# A nanobody against an archaeal NifU-type protein

A histidine stood out among the charged and aliphatic side chains of a largely helical site on the target, an archaeal NIF system FeS cluster assembly NifU N-terminal domain-containing protein. The binder modelled against this site was a nanobody (VHH) of 119 residues. All the structures described here, and every gain, loss or absence of effect, were estimated by computation rather than measured.

Target sequence: MKTDSIYKEELMDIYSEKLNFGKLKNKTNSGTLKNPGCEDEFTLELDIKKGKINDAKFHGTGCVISTVSVSVLTEKIKGMDLENAKKLTKKDLDHLLGIEIIPTRIKCELLSLEILKRIK

Starting nanobody: QVKLQESGGGLVQPGGSLRLSCASSVPVSSIRNMGWYRQAPGKQRELVAGISRSGILYYADSVKGRFTISRDDAKNTVFLQMNSLTTEDTAVYYCNAFARSGGKLKEYWGQGTQVTVSS

Modelled complex:
């Protein structure tokens, strides 16, 4: 069984949902980042009130791994203090994704966290 | 609606053990991810241990080797066995699930169970 087929099953379950895809009407903060050498580019939009993330959405284009990663991250950070959300790690993402991302795909996985860390 | 109920917390001496249980209102085999988080006074809630639907396990470095997460599909329950407890483990422990409700993936939390390690 190919490693890619395992990833497809776990990731396609989330990917097809388009969880949190879109633009916020009342965004307060945003960040955009593109992975070097590939077409992954996402904007993360936050509605922050008193340091707490009230809502989050994202838009852009990317591979399945990067898209699902930002999708689950935006759901996870709702209700968190922004500064605590920035402390989330690869282990947190691996847990949310429910799979272990192979080394050659880690940059796809981590793009979402890098965007979050850059938001003021 | 996914409902999670923790049990098994309490007061224990350093070096002791506790086993936490998290009962789910839906089959745990259908839940994408389950885990245990903890929040000590004045600290942020942190992931302690997690288990994916496919059985992949995750542990915080501070508990690796001492804590064990497991899942019993027949009982719709996830467990956290906590051994060699220290005062640093004192916290409210929350069960967490990332699961679908009404076709939408959402995060669910239990009410929490207090674990106190004190001599």
């Amino acid at each position: 069984m190919k490693t890619d087929s395992i990833y497809k099953e776990e990731l396609m379950d989330i990917y097809s949902e388009k969880l949190n895809f879109g633009k916020l009407k009342n965004k307060t903060n945003s960040g955009t980042l593109k992975n070097p050498g590939c077409e992954d580019e996402f904007t993360l939009e936050l509605d922050i009130k008193k340091g707490k993330i009230n809502d989050a959405k994202f838009h852009g284009t990317g591979c399945v791994i990067s898209t699902v990663s930002v999708s689950v991250l935006t759901e996870k950070i709702k209700g968190m203090d922004l500064e605590n959300a920035k402390k989330l790690t690869k282990k947190d993402l691996d847990h949310l994704l429910g799979i272990e991302i192979i080394p050659t795909r880690i940059k796809c996985e981590l793009l979402s966290l890098e965007i979050l860390k850059r938001i003021k | 609606q996914v409902k999670l109920q923790e049990s098994g917390g309490g007061l224990v001496q350093p070096g002791g053990s506790l086993r936490l249980s998290c009962a789910s209102s839906v089959p745990v085999s259908s839940i994408r991810n389950m885990g245990w988080y903890r929040q000590a006074p004045g600290k942020q809630r942190e992931l302690v241990a997690g288990i994916s639907r496919s059985g992949i396990l995750y542990y915080a470095d501070s508990v690796k080797g001492r804590f064990t997460i497991s899942r019993d599909d027949a009982k719709n329950t996830v467990f956290l066995q906590m051994n060699s407890l220290t005062t640093e483990d004192t916290a409210v422990y929350y069960c967490n699930a990332f699961a679908r409700s009404g076709g939408k993936l959402k995060e669910y939390w239990g009410q929490g169970t207090q674990v106190t390690v004190s001599s």

Residues are numbered sequentially along each chain, without an antibody numbering scheme. The target's histidine, His95, lay in a helix beside Leu96 and Leu97, just before a loop carrying Gly98 and Ile99. The site also offered an acidic stretch, including Glu10, Asp13 and Glu17, and the basic side chains of Lys76 and Lys91. The nanobody met these with its three complementarity-determining regions (CDRs) and part of its framework.

Every mutation was made in the nanobody. Each mutant was built from, and compared with, the best design up to that point, called the template.

## Glu107Pro

The binder was altered by Glu107Pro, and its predicted grip on the target was greatly loosened. Glu107, in CDR3, had formed a salt bridge with the target's Lys76, whereas the mutant could not be placed on the target with confidence. Proline offers lysine no polar partner and also restricts the backbone, and either effect could have been responsible. The starting design remained the template.

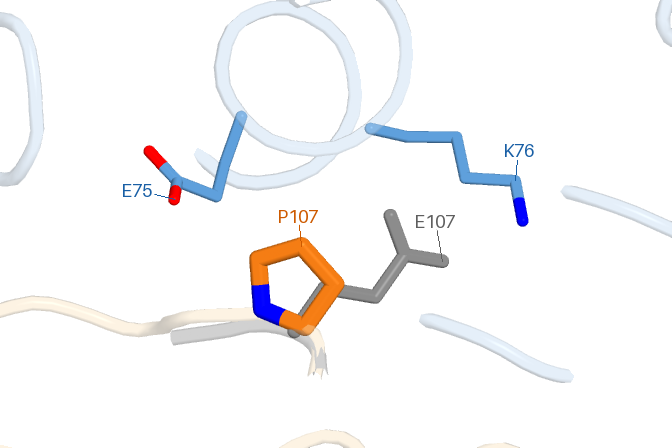
Glu107Pro laid onto the earlier design's pose near Glu75 and Lys76, with the old side chain in gray, the new one in orange and target residues in blue. Each close-up shows one of several predicted models, with close polar atoms joined by dashes; a bond that most other predictions lack is treated as absent in the text.

## Phe98Asp

In comparison to the template, the binder carrying Phe98Asp showed a large loss of predicted affinity. The CDR3 phenylalanine had rested against the target's Val72, Glu75 and Leu96. With aspartate, no reliable binding arrangement emerged. A short carboxylate probably could not cover this partly hydrophobic patch, and it would have brought negative charge close to Glu75. Phe98 was retained.

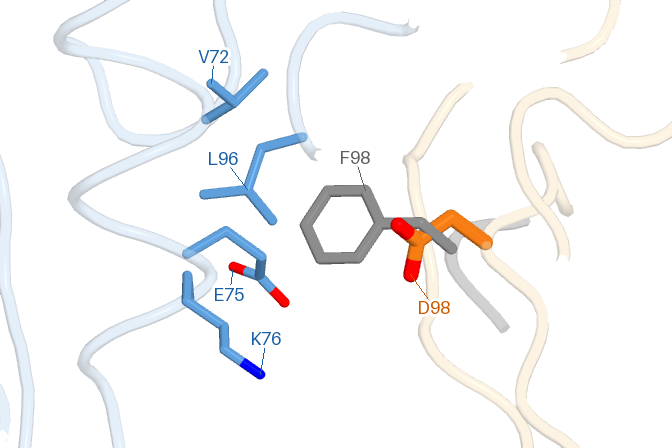
Phe98Asp with the target's Val72, Glu75, Lys76 and Leu96.

## Arg32Ile

For Arg32Ile, the computed verdict was strongly destabilizing for binding. Arg32, in CDR1, had hydrogen-bonded to the target backbone at Glu10, Leu96 and Leu97, paired with the Glu10 carboxylate and lain against Ile14. The mutant's position on the target was uncertain. Isoleucine has neither the reach, the charge nor the side-chain donors to link these parts of the site, which plausibly explained the loss. The mutation was dropped.

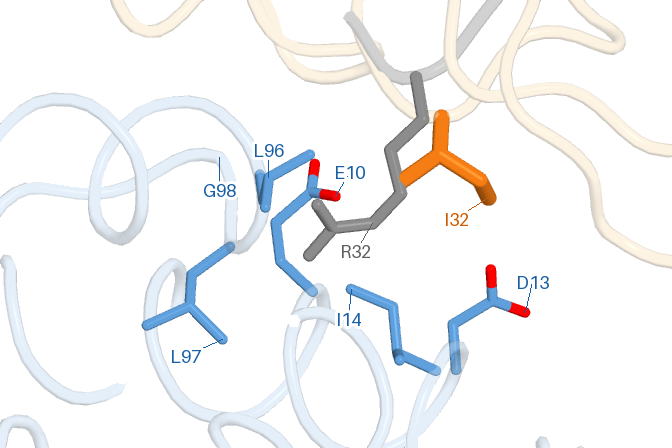
Arg32Ile with the target's Glu10, Asp13, Ile14, Leu96, Leu97 and Gly98.

## Asn33Ser

Predicted binding after Asn33Ser was better than that of the template. Both asparagine and serine at this CDR1 position packed against the target's His95 and hydrogen-bonded to its backbone, while the neighbouring Arg32 gave up its bond to the target's Leu96. These contacts did not account for the gain, although the smaller serine may have fitted more easily. The mutant became the template.

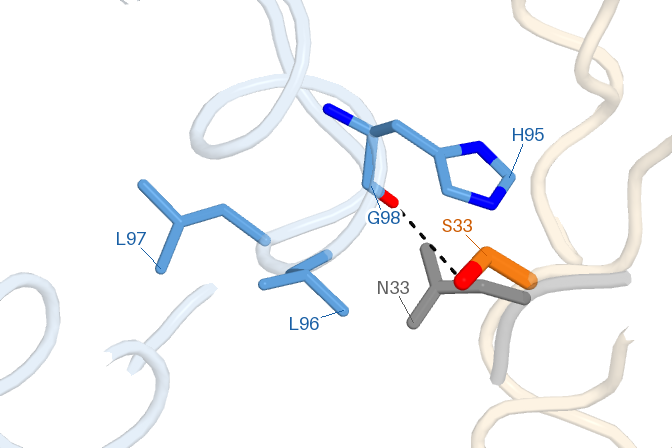
Asn33Ser with the target's His95, Leu96, Leu97 and Gly98.

## Tyr58Leu

Following Tyr58Leu, modelled binding to the target was greatly enhanced. The CDR2 tyrosine had leaned on the target's Lys91, and leucine reached both Lys91 and Asp94. In the framework, Tyr37 gained a hydrogen bond to the target's Asp92 and contact with His95, and Leu47 came against Lys91, although the binder's Phe98 lost touch with Glu75. Removing the bulky ring seemingly let this face of the nanobody settle closer to the helix. Leu58 was carried forward with Ser33.

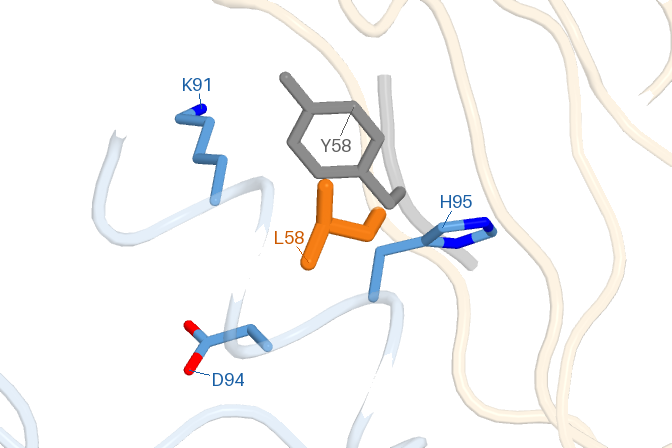
Tyr58Leu with the target's Lys91, Asp94 and His95.

## Arg53Lys/Arg100Val

The next mutant, Arg53Lys/Arg100Val, was predicted to hurt binding severely. Arg53 in CDR2 had formed a salt bridge with the target's Asp13, and Arg100 in CDR3 had bridged to Asp13 and Glu17. Neither replacement held a stable contact. The binder's Lys104 also left the target's Leu19, while Phe98 regained Glu75. Weaker pairing with the acidic stretch was the likely cause, but the blame could not be divided between the mutations. Both were discarded.

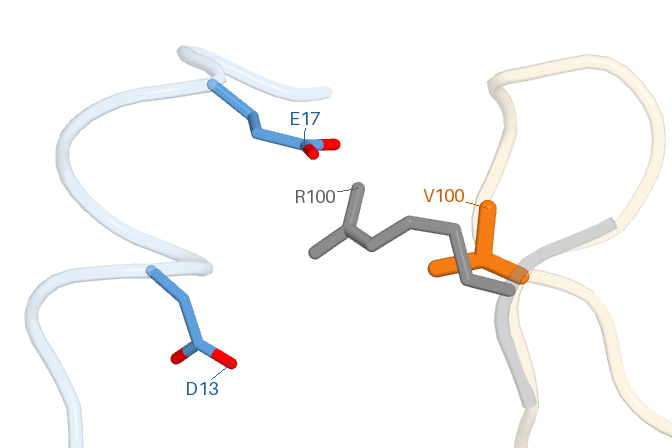
Arg100Val, one mutation of the pair, with the target's Asp13 and Glu17.

## Ser54Arg

When the binder was altered by Ser54Arg, its computed grip stayed about as it was. Ser54, in CDR2, had made no persistent contact, whereas arginine lay against the target's Glu10 and formed a salt bridge with it. An exposed ion pair may barely repay the cost of displacing water and ordering a long side chain. The template was unchanged.

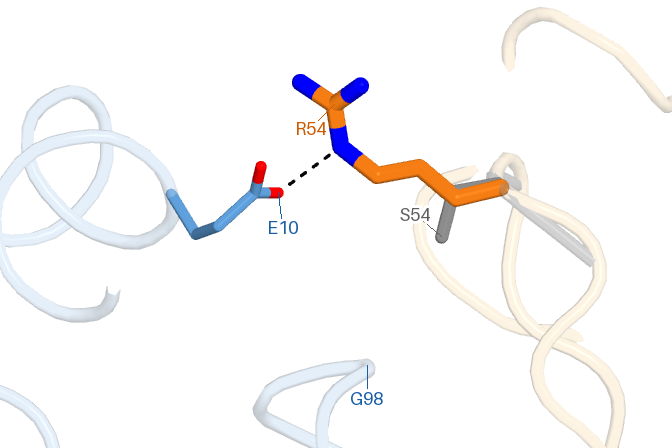
Ser54Arg with the target's Glu10 and Gly98.

## Met34Thr

Relative to the template, the binder carrying Met34Thr showed essentially no change in predicted affinity. Methionine and threonine at this CDR1 position each only grazed the target's His95, so the side chain apparently contributed little to recognition. Met34 stayed.

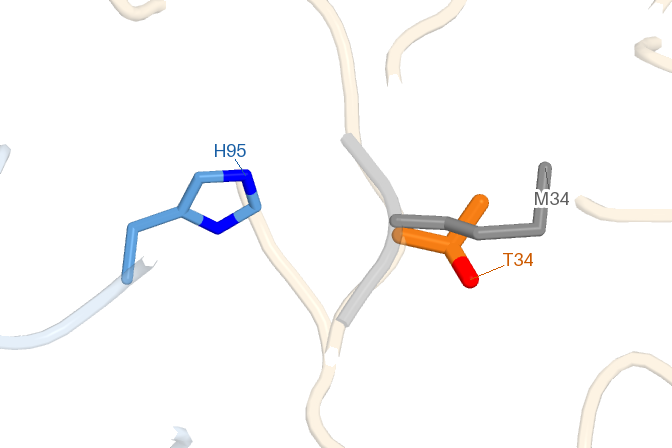
Met34Thr with the target's His95.

## Lys106Arg

Lys106Arg was judged neutral for predicted binding. The exchange preserved a positive charge in CDR3, and both side chains made only marginal contact with the target's Glu75. The adjacent Leu105 gained contact with the target's Glu17, without evident benefit. The mutation was not adopted.

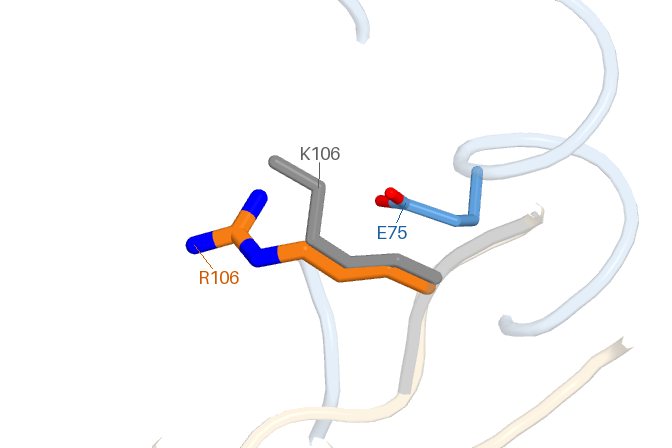
Lys106Arg with the target's Glu75.

## Gly35Asn

With Gly35Asn, expected binding was far worse than that of the template. Gly35, in CDR1, had only brushed the target's His95, yet the mutant yielded no trustworthy model of the complex. Glycine's value may have lain in the space it left, since an added side chain could crowd the histidine or disturb the nanobody's own packing. Gly35 was kept.

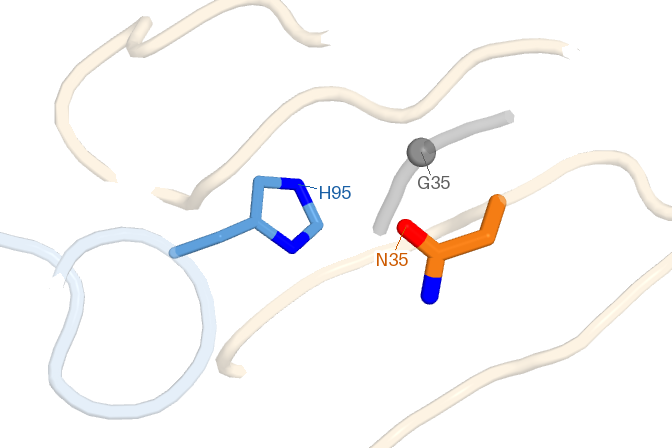
Gly35Asn with the target's His95.

## Ser54Arg/Asn96Asp

Following Ser54Arg/Asn96Asp, predicted binding was enhanced. Arg54, replacing a serine with no lasting contact, formed salt bridges with the target's Glu9 and Glu10. In CDR3, Asp96 preserved the hydrogen bond that asparagine had made to the target's His95 and also packed against it. Elsewhere, Arg100 gained a bond to the target backbone at Asp13, and Leu105 met Glu17.

Because Ser54Arg alone had been neutral on the same template, the gain pointed to Asn96Asp, either by itself or in concert with the arginine. A carboxylate can be a stronger hydrogen-bond acceptor for histidine than an amide is. Both mutations entered the template.

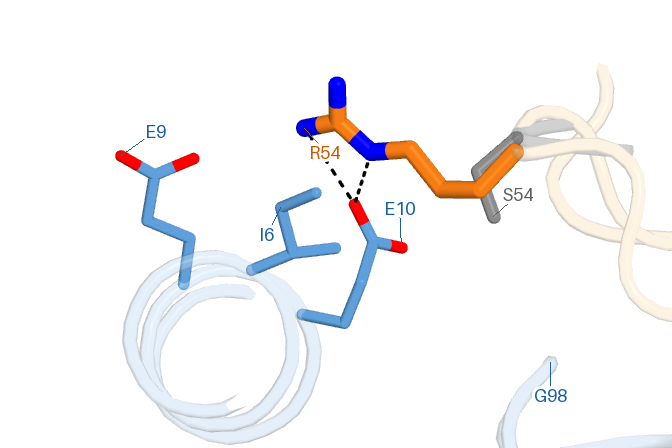
Ser54Arg, one mutation of the pair, with the target's Ile6, Glu9, Glu10 and Gly98.

## Arg53Tyr

Arg53Tyr, in turn, did not appreciably change modelled binding. Arginine had paired with the target's Glu10 and Asp13, whereas tyrosine scarcely reached Glu10. The binder also lost salt bridges from Arg32 to Glu10 and from Arg54 to Glu9, and the bond from Arg100 to the Asp13 backbone. The contacts did not explain this tolerance, though the remaining basic residues may have sufficed. Arg53 stayed in the template.

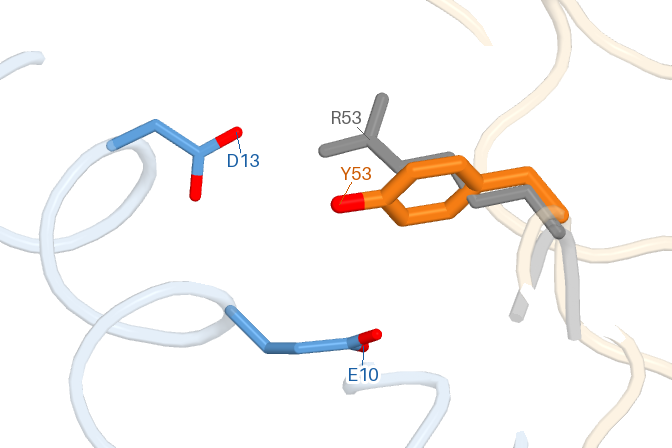
Arg53Tyr with the target's Glu10 and Asp13.

## Ser52Gly

Altering the binder by Ser52Gly left its predicted grip much the same. The CDR2 serine had packed against the target's Gly98 and hydrogen-bonded to its backbone, while glycine hardly made contact. Other shifts were mixed: Arg32 met the target's Leu97 and Gln44 bonded to the Asn84 backbone, but Arg100 lost its backbone bond to Asp13 and Lys64 approached the like-charged Lys91. The serine appeared dispensable, but was retained.

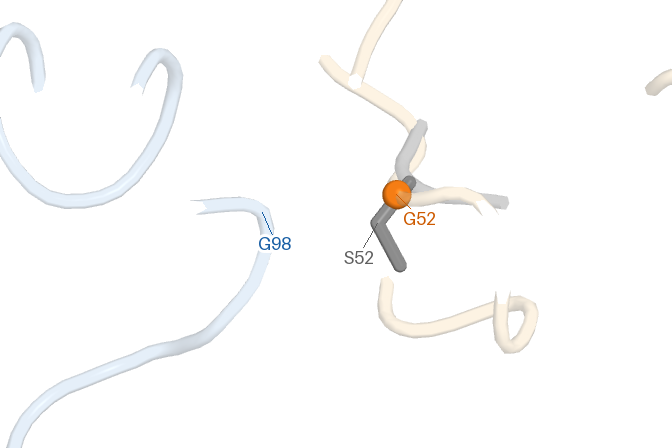
Ser52Gly with the target's Gly98.

## Gly50Thr/Glu107Tyr

Compared with the template, the binder carrying Gly50Thr/Glu107Tyr showed no real change in computed affinity. In CDR2, Thr50 packed against the target's His95, which glycine had only skimmed. Tyr107 replaced the salt bridge to the target's Lys76 with a hydrogen bond and lay against Lys76 and Leu96. Among other shifts, Ser33 gained a further bond to His95, while Leu47 left His95 and Ile56 left Ile99.

At least in this pairing, position 107 did not need a negative charge. The earlier proline had therefore probably suffered from its rigidity or from lacking any polar link to the lysine. Neither mutation was kept.

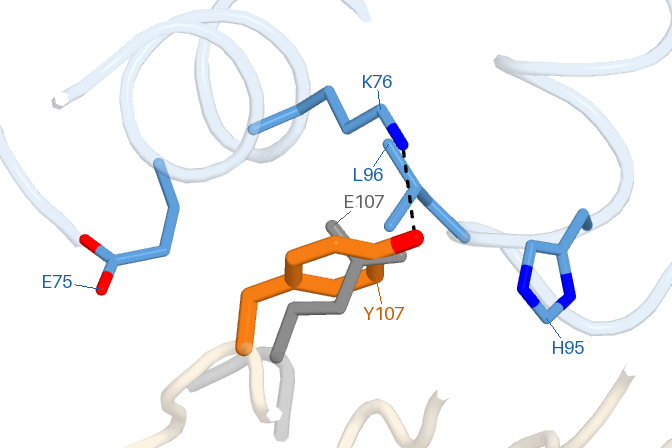
Glu107Tyr, one mutation of the pair, with the target's Glu75, Lys76, His95 and Leu96.

## Arg100Lys

The computed verdict on Arg100Lys was neutral for binding. Lysine kept the salt bridge to the target's Glu17 but gave up arginine's bonds to Asp13, and the binder's Leu105 lost its contacts with Glu17. Set beside the earlier valine-containing mutant, this suggested that a positive charge near Glu17 mattered more than the particular basic group. The template kept Arg100.

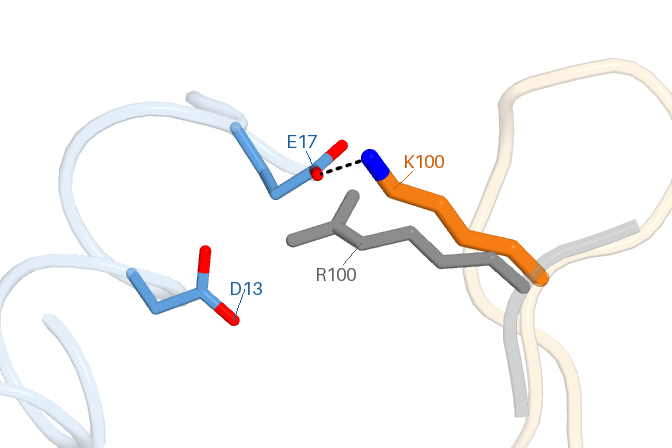
Arg100Lys with the target's Asp13 and Glu17.

## Ser33Met

After Ser33Met, predicted binding was worse than that of the template. Methionine still packed against the target's His95 but lacked serine's hydrogen bond to its backbone. The binder's Ser52 also lost its bond to Gly98, although Gln44 gained one to Asn84. With serine ahead of both asparagine and methionine in their respective comparisons, the position appeared to favor a small, polar side chain. Ser33 was retained.

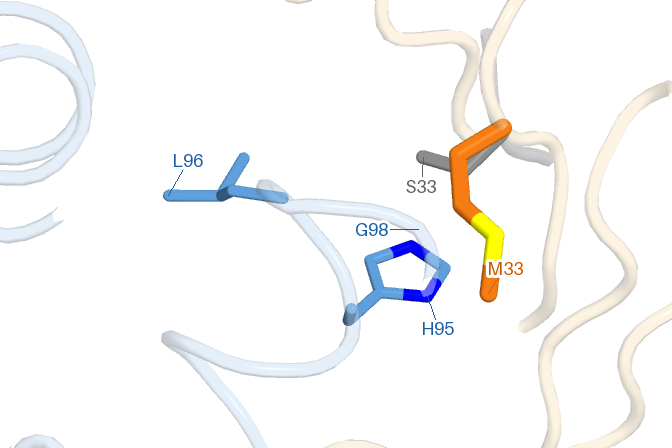
Ser33Met with the target's His95, Leu96 and Gly98.

## Arg32Lys/Ile56Val

Following Arg32Lys/Ile56Val, modelled binding was essentially unaltered. Lys32 preserved the salt bridges to the target's Glu10 and Asp13, the bond to the Glu10 backbone and the contact with Ile14, losing only the bond to Leu97. In CDR2, the shorter Val56 merely grazed the target's Ile99, against which isoleucine had packed. Unlike the earlier isoleucine at position 32, lysine supplied length and positive charge, which probably explained its acceptance. The template was left as it was.

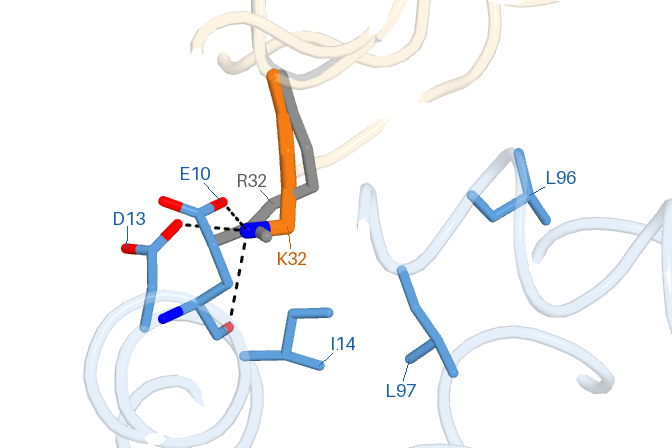
Arg32Lys, one mutation of the pair, with the target's Glu10, Asp13, Ile14, Leu96 and Leu97.

## Leu58Tyr/Leu105Ile

The combination Leu58Tyr/Leu105Ile was predicted to hurt binding. The restored tyrosine rested on the target's Lys91, in place of leucine's contacts with Asp94 and His95. In CDR3, Ile105 met the target's Ile14 and Leu19 but gave up leucine's packing and backbone hydrogen bond with Glu17. The binder also lost bonds from Tyr59 to Lys91, Arg32 to Glu10 and Arg100 to Asp13. The decline agreed with the earlier advantage of Leu58, although Ile105 may have shared responsibility. Both leucines stayed.

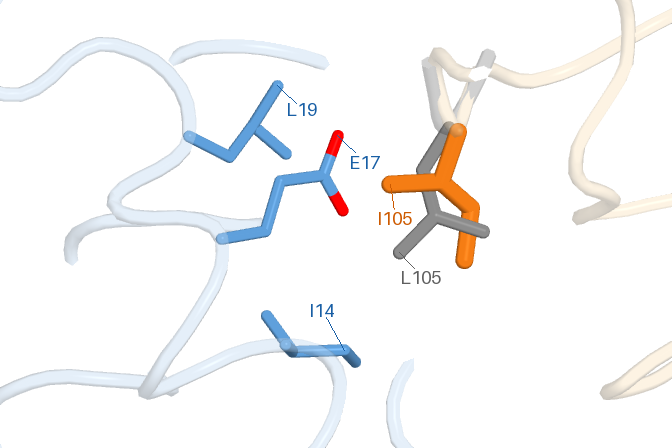
Leu105Ile, one mutation of the pair, with the target's Ile14, Glu17 and Leu19.

## Arg54Met

The binder was altered by Arg54Met, and its expected grip was about the same. Methionine exchanged the salt bridges with the target's Glu9 and Glu10 for packing against Ile6 and Glu10, while Leu105 gained contact with the target's Ile14. Charge at position 54 thus seemed optional, strengthening the inference that Asp96 had driven the earlier gain. Arg54 was kept.

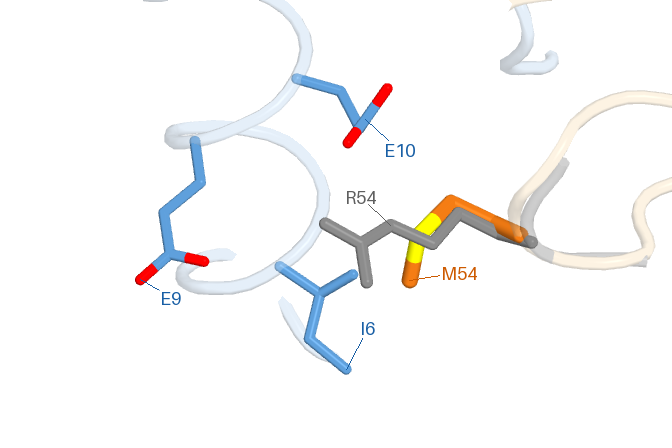
Arg54Met with the target's Ile6, Glu9 and Glu10.

## The resulting design

The best design overall was Asn33Ser/Ser54Arg/Tyr58Leu/Asn96Asp. It was predicted to bind far better than the starting nanobody, and its interface was modelled with confidence.

Final sequence: QVKLQESGGGLVQPGGSLRLSCASSVPVSSIRSMGWYRQAPGKQRELVAGISRRGILLYADSVKGRFTISRDDAKNTVFLQMNSLTTEDTAVYYCDAFARSGGKLKEYWGQGTQVTVSS

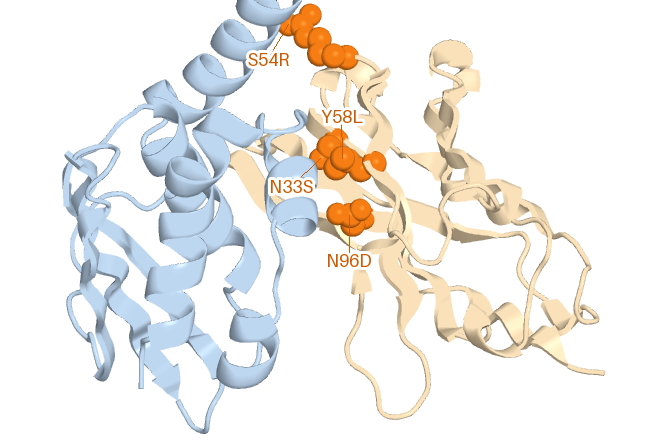
The whole final complex, with the target in pale blue, the binder in pale orange and the side chains that differ from the start as orange spheres.

## What the target asked of a binder

The predictions favored a close, uncrowded fit around the target's His95 and its helix. On the binder, this meant a small hydrogen-bonding serine at position 33, glycine at 35, leucine rather than tyrosine at 58, and probably aspartate at 96. Framework residues Tyr37 and Leu47 completed that surface.

Facing the target's acidic stretch, the predictions favored long, positive side chains at binder positions 32 and 100, where lysine could stand in for arginine. They also favored the hydrophobic Phe98 over the target's Val72 and Leu96, and a residue at 107 able to bond with Lys76, either glutamate or, alongside Thr50, tyrosine. Binder positions 34, 52, 53, 54 and 106 tolerated the single replacements tried, and additional contacts did not necessarily improve predicted affinity.

The changes to avoid, by these estimates, were isoleucine at 32, methionine at 33, asparagine at 35, a return to tyrosine at 58, aspartate at 98, proline at 107, and the pairing of lysine at 53 with valine at 100.